# Substitutions in an antibody Fv directed at an anti-sigma factor antagonist

The target was an anti-sigma factor antagonist from Streptosporangiales, possibly a single domain of the full protein. The modelled site comprised helical segments and adjoining loops in its C-terminal half.

Target sequence: MSSEATRKSTLSVTSGLSRNAIIIRLEGELDVNALPTLREHLQRIWELPAKSFLILDLGEVSFCDSMGMNELIDIMHRCEARGTRLLLGGVQGVMARVLSITGLRHAFEVFPVFDDALRMAVAPP

Starting Fv: VH: QVQLVQSGAEVKKPGASVKVSCKGSGYIFIESVIHWVRQAPGQRLEWIGEIHLFFDLRKYNQKFKGRVTLTVDISASTAYMELSSLRSEDTAVYYCARQPGGSVFNYFDIWGQGTLVTVSS VL: DVVMTQSPLSLPVTPGEPASISCRSSQSVVFQNDYTDLNWYLQKPGQSPQLLIYGGSNRASGVPDRFSGSGSGTDFTLKISRVEAEDVGVYYCMQLDKSPATFGQGTKVEIK

Backbone model:
């Protein structure tokens, strides 16, 4: 039965492909309300062939709570399972602070400037 | 008052496993990250890995991935490090260290007293 | 891995004189010019390491003001304005900006 507890999401998720990477751009609030929207998009991504990289563009994320952080960790674990290297790009402002105060900044491969993450994905080994 | 207390010294044969415990007291255990570091005789300190207790996240130095397992018993405020397939070069003092939450800086503020693990062939 | 290089590796000092220890990283350990994850530890003989300086320049609780840290990017310095006998031991710089965390070789400070 449809639930009247459906929560509004303020997160926009878009994605694209490059030769070596799947790129996912997140805009808005990364919280419990965003998870259904993000997970639905990710399910389609996981059905694609794995690429060497998955890049999350977080430059337009305006809020992130512990539920949003848990989802980033789940994405990291899924990437590890598929042999994909996860890069967090555009990590500035809110996301930089949240990652720092939670002690997670060094657990991810983090790039304040999104284009640096792109350069990593095209660089020779 | 805030402290990390580790289990006692161990002597092991090559190929065995060792499990070192680290009990935290005087603070809210789940709000910290517990790191593990070792120091072989005459060598620099070497980071083994971390366990972020609130998020149940583990990261390992690639050098040890496959041989090290980090676990926690939250109700006992105790973290564990298990190192398997021991070799003589794993002889070292093993430390746990706390990274406190809520700071924008990453550092270890409290260390355990260390646990000597000797691997003799 | 970020390589941390300390200089000097051995530093005999006379009590009351200043001491200076350099630490250089192979990559910047300053995130966005705001978050410096360069730390200094002292390991006294027979003891576990203890935190002296975090964030490049912040003294940990209980650390005397004769200890100071400075630097940025890849180049950092620990200074002891007036060395005391209790300051002997091995000093390590450590970065926790990038995984894996890495330490310098250590600088052994001893009274001559």
């Amino acid at each position: 039965m449809s639930s009247e507890a459906t929560r509004k999401s303020t997160l926009s998720v878009t994605s694209g492909l490059s030769r070596n990477a799947i790129i996912i751009r997140l805009e808005g609030e990364l919280d419990v309300n965003a998870l259904p929207t993000l997970r639905e998009h990710l399910q389609r991504i996981w059905e694609l062939p794995a690429k060497s990289f998955l890049i999350l563009d977080l430059g337009e994320v305006s809020f992130c709570d512990s539920m949003g952080m848990n989802e980033l960790i789940d994405i990291m674990h899924r990437c590890e399972a598929r042999g994909t290297r996860l890069l967090l790009g555009g990590v500035q402002g809110v996301m930089a602070r949240v990652l720092s105060i939670t002690g997670l900044r060094h657990a991810f491969e983090v790039f304040p400037v999104f284009d640096d993450a792109l350069r990593m994905a095209v660089a020779p080994p | 008052q805030v402290q990390l207390v580790q289990s006692g010294a161990e002597v092991k044969k090559p190929g065995a496993s060792v499990k070192v415990s680290c009990k935290g007291s005087g603070y809210i255990f789940i709000e910290s990250v517990i790191h593990w570091v070792r120091q072989a005789p005459g060598q620099r300190l070497e980071w083994i890995g971390e366990i972020h207790l609130f998020f149940d996240l583990r990261k390992y130095n690639q050098k040890f991935k496959g041989r090290v397992t980090l676990t926690v018993d939250i109700s006992a405020s105790t973290a564990y490090m298990e190192l398997s397939s021991l070799r003589s070069e794993d002889t070292a003092v093993y430390y746990c260290a706390r990274q406190p939450g809520g700071s924008v800086f990453n550092y270890f503020d409290i260390w355990g007293q260390g646990t000597l693990v000797t691997v003799s062939s | 891995d970020v390589v941390m290089t300390q200089s000097p590796l051995s530093l005999p000092v006379t009590p009351g004189e200043p001491a200076s220890i350099s630490c250089r990283s192979s990559q910047s350990v300053v995130f966005q010019n705001d978050y410096t994850d360069l730390n200094w530890y002292l390991q006294k003989p027979g003891q576990s390491p203890q935190l002296l300086i975090y964030g490049g320049s912040n003294r940990a609780s209980g650390v005397p003001d004769r200890f100071s840290g400075s630097g940025s990017g890849t180049d950092f310095t620990l200074k002891i304005s007036r060395v005391e006998a209790e300051d002997v031991g091995v000093y390590y710089c450590m970065q926790l900006d990038k995984s894996p965390a890495t330490f310098g070789q250590g600088t052994k400070v001893e009274i001559k």

Binder residues carry the prefix HC (heavy chain) or LC (light chain), and unprefixed residues belong to the target. Numbering is sequential along each chain. All structures, and all gains, losses and neutral effects, were estimated computationally rather than measured.

## HC N106->F

HC N106, in CDR-H3, only grazed S100, G103, R105 and H106. Its replacement by phenylalanine was predicted to be neutral, and the starting design was retained. The ring packed against all four residues, while a salt bridge between HC K59 and E80 disappeared. Added packing was apparently insufficient for a net gain.

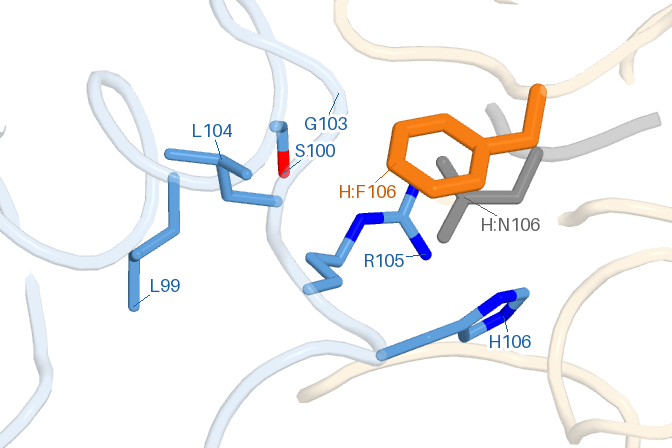
HC N106->F beside target L99, S100 and G103 to H106, with the old side chain gray, the new one orange and target residues blue. Dashes in these pictures mark polar contacts in a single prediction; only those that persist from model to model count as bonds in the text.

## LC S99->K

LC S99, in CDR-L3, made marginal contact with H106. The lysine mutant ranked about level with the start and was not kept. Lysine lay against H106 and formed backbone-mediated hydrogen bonds with H106 and A107. The cost of confining a flexible, charged side chain may have offset these contacts.

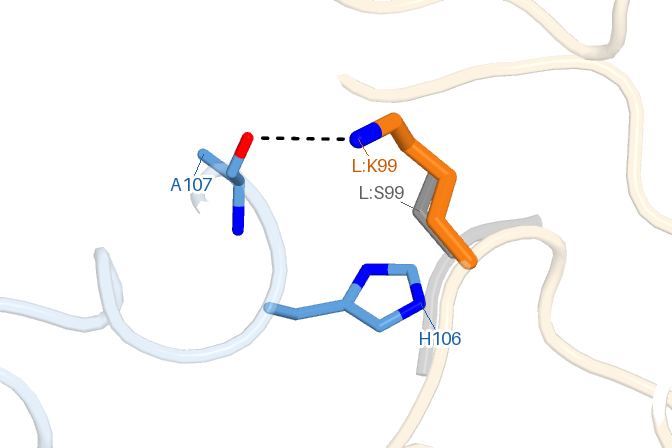
LC S99->K with target H106 and A107.

## HC F54->H

HC F54, in CDR-H2, rested against S66. Histidine left predicted binding essentially unchanged and was not adopted. It scarcely reached S66, suggesting that this contact contributed little.

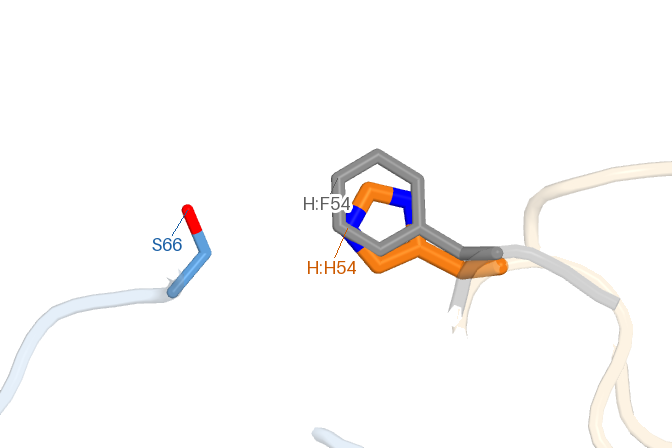
HC F54->H with target S66.

## HC F55->Y + LC D34->E

HC F55, in CDR-H2, contacted S66, M69, N70, I73, T102 and L104, whereas LC D34, in CDR-L1, had no persistent target partner. The double mutant ranked higher than the start and became the best design so far. Tyrosine touched the same residues, and glutamate also lacked a steady contact. The contacts therefore did not explain the gain, and neither substitution could be credited alone.

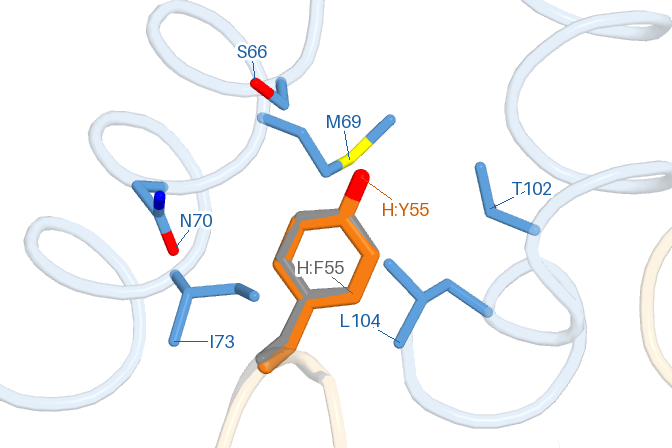
HC F55->Y with target S66, M69, N70, I73, T102 and L104.

## HC N106->Y

HC N106 still lay at the fringe of S100, G103, R105 and H106. With tyrosine there, predicted binding was stronger, and the substitution was carried forward. Tyrosine packed against S100, G103 and R105 and hydrogen-bonded to the backbone of L99, S100, G103, L104 and R105, though probably not to all at once. HC V104 also engaged S100 and R105. Phenylalanine had produced similar packing without benefit in the starting design, which pointed to the hydroxyl as the useful difference.

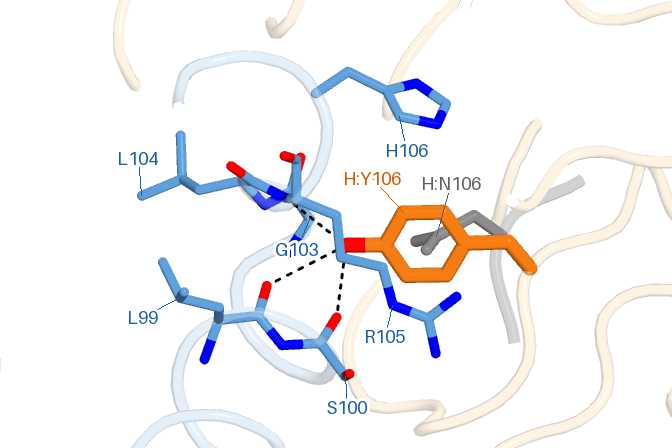
HC N106->Y with target L99, S100 and G103 to H106.

## LC Q32->D

LC Q32, in CDR-L1, hydrogen-bonded to the backbone of V91 and F111 and lay against V110, F111 and P112. The mutant scored on a par with the best design so far and was set aside. Aspartate instead contacted Q92 and A96 and bonded to the G93 backbone, and LC D97 formed a salt bridge with R105. One set of contacts seemingly compensated for the other.

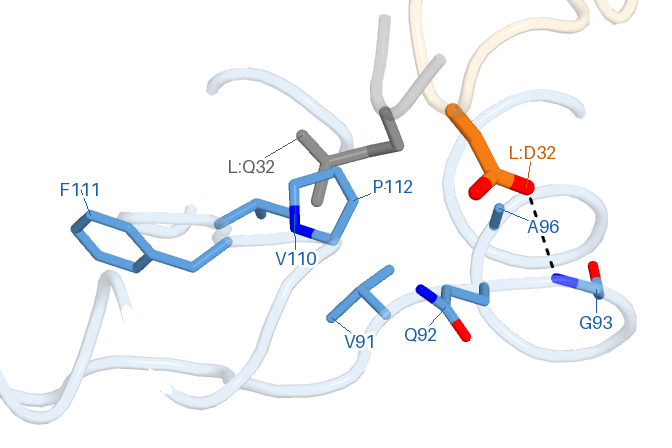
LC Q32->D with target V91 to G93, A96 and V110 to P112.

## HC S103->L + LC L96->A

HC S103, in CDR-H3, lightly touched S100 and I101. LC L96, in CDR-L3, packed against H106 and hydrogen-bonded to it through its own backbone. Predicted binding was far weaker for this pair, which was discarded. Alanine kept the hydrogen bond but lost the packing, HC E50 lost its contacts with H106, and HC L103 remained peripheral. Disruption around H106 was the likeliest cause, although the substitutions were not tested separately.

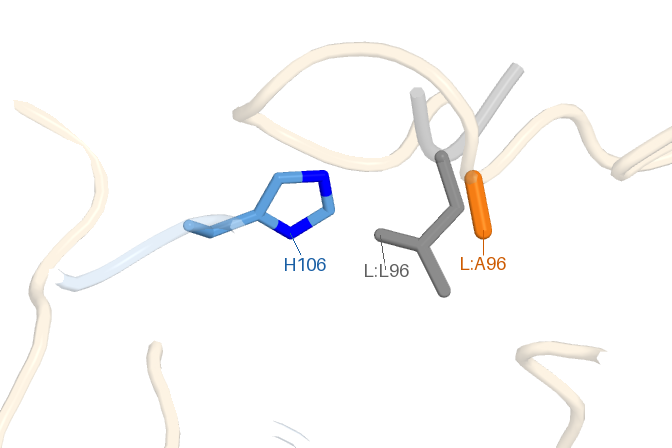
LC L96->A with target H106.

## HC S103->T

HC S103, with its faint contacts to S100 and I101, was next replaced alone. Threonine was predicted to be neutral and was not retained. It engaged the target no more closely, so its extra methyl group probably had little to act on.

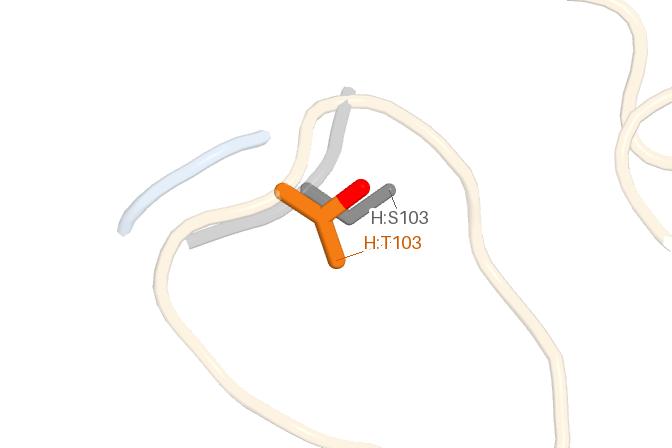
HC S103->T, with no target residue near enough to be drawn.

## LC D97->E

LC D97, in CDR-L3, used its backbone to hydrogen-bond with H106. The glutamate mutant ranked lower and was dropped. It formed a salt bridge with R105 but lost the H106 bond, along with bonds from HC G102 to I101 and from LC E34 to G93. The longer side chain may have reached R105 at the expense of the surrounding loops' fit.

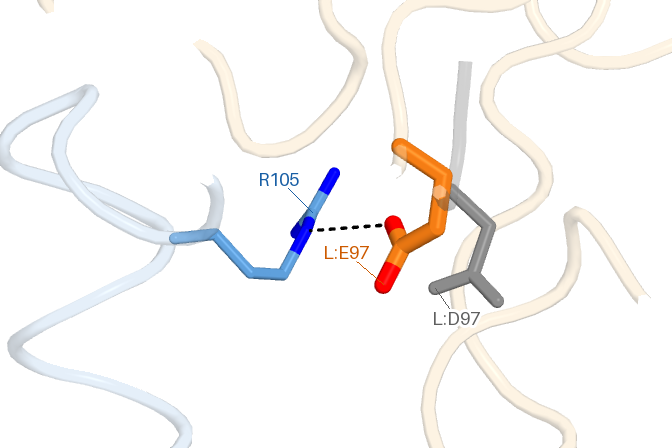
LC D97->E with target R105.

## HC S103->Y + LC Y35->E

HC S103 skirted S100 and I101, while LC Y35, in CDR-L1, rested on A96 and R97. This combination scored below the best design so far and was not kept. HC Y103 added no firm contact, and LC E35 gave up the packing while only brushing R105. Removal of the LC ring was a plausible cause, but an effect of the bulkier HC residue could not be excluded.

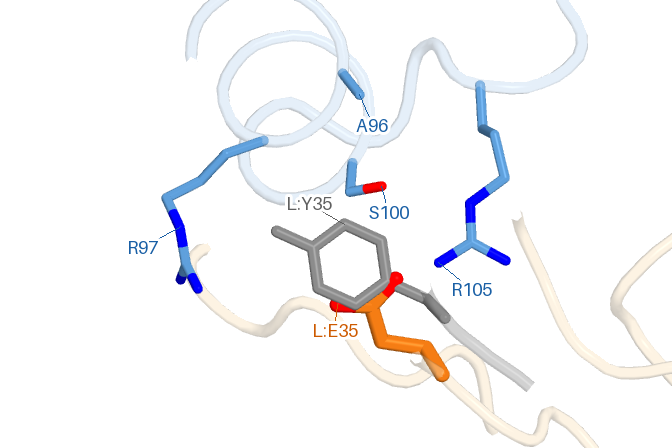
LC Y35->E with target A96, R97, S100 and R105.

## LC Y35->R

LC Y35, the partner of A96 and R97, was then changed alone. Arginine was predicted to be deleterious, so tyrosine stayed. The mutant lost that packing and placed a positive charge near R105. Repulsion may have contributed, but mutants bearing either charge here ranked lower, consistent with a shared cost of losing the aromatic ring.

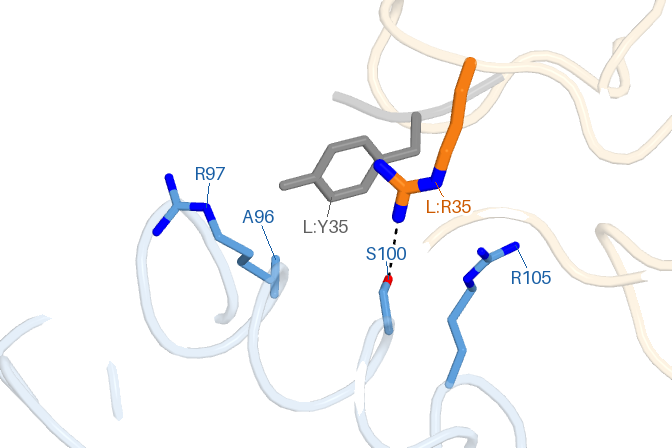
LC Y35->R with target A96, R97, S100 and R105.

## HC L57->S + LC D37->T

HC L57, in CDR-H2, packed against M76, and LC D37, in CDR-L1, formed a salt bridge with R105. The double mutant had weaker predicted binding and was rejected. Serine only skimmed I73, M76, L104 and A107, while threonine replaced the salt bridge with a hydrogen bond. Lost hydrophobic contact, lost charge pairing or both could have been responsible.

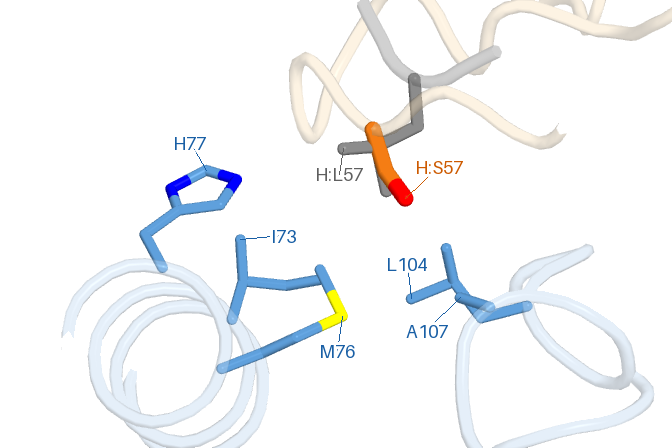
HC L57->S with target I73, M76, H77, L104 and A107.

## LC S99->L

In the best design so far, LC S99 lay against H106. Leucine was predicted to be beneficial and was carried forward. It maintained that contact, and HC Y106 now also packed against H106. Since lysine had been neutral, albeit in an earlier background, a nonpolar side chain may have enclosed the histidine more favorably than a charged one.

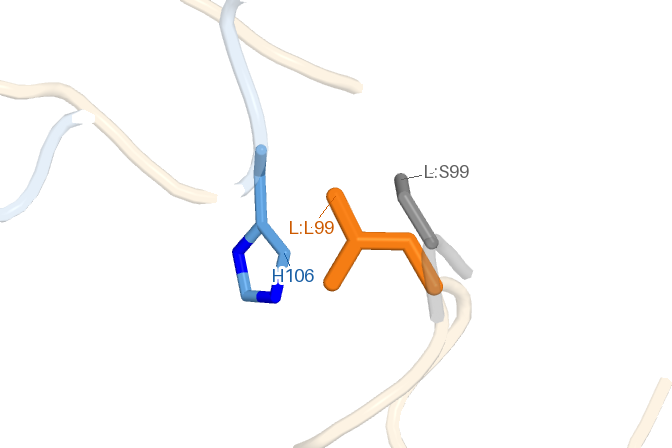
LC S99->L with target H106.

## HC V33->I

HC V33, in CDR-H1, just reached G103. The isoleucine mutant ranked about equally with the best design so far and was not adopted. The larger side chain packed against G103, but this small added contact apparently mattered little.

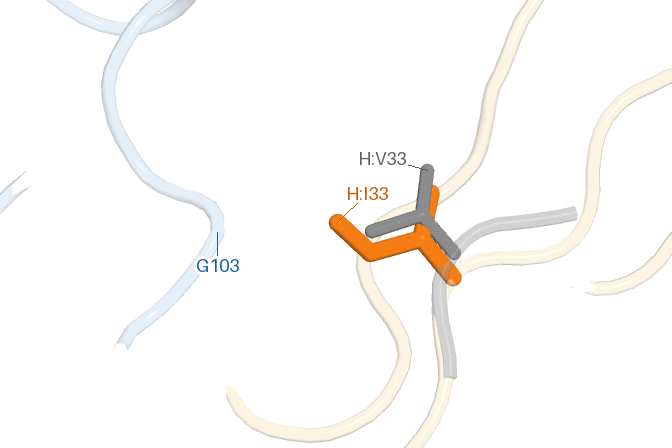
HC V33->I with target G103.

## HC F55->Y + HC N106->Y + LC D34->E + LC S99->L

The overall best design combined these four substitutions. It ranked far higher than the start, and its interface was predicted with confidence.

Final Fv: VH: QVQLVQSGAEVKKPGASVKVSCKGSGYIFIESVIHWVRQAPGQRLEWIGEIHLFYDLRKYNQKFKGRVTLTVDISASTAYMELSSLRSEDTAVYYCARQPGGSVFYYFDIWGQGTLVTVSS VL: DVVMTQSPLSLPVTPGEPASISCRSSQSVVFQNEYTDLNWYLQKPGQSPQLLIYGGSNRASGVPDRFSGSGSGTDFTLKISRVEAEDVGVYYCMQLDKLPATFGQGTKVEIK

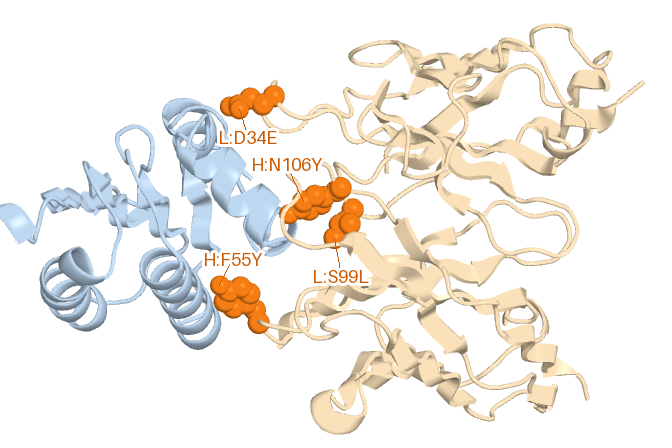
The final complex, with the target pale blue, the binder pale orange and side chains differing from the start as orange spheres.

## What the predictions favored

The modelled interface centered on the target segment from L99 to H106. The predictions favored tyrosine at HC 106, offering a ring for packing and a hydroxyl for the target backbone. Around H106, they favored leucines at LC 96 and LC 99, alongside hydrogen bonds from HC E50 and the LC D97 backbone. Acidic LC D37 paired with R105.

On the flanks, aromatic LC F31 and LC Y35 covered A96 and nearby residues, while HC Y55 and HC L57 met the hydrophobic I73, L104 and M76. HC H52 and HC G102 bonded to the target backbone.

The predictions disfavored arginine at LC 35 and glutamate at LC 97. With less certain attribution, they also disfavored glutamate at LC 35, smaller residues at LC 96 or HC 57, and loss of charge at LC 37. The single substitutions tested at HC 33, HC 54, HC 103 and LC 32 were tolerated without gain.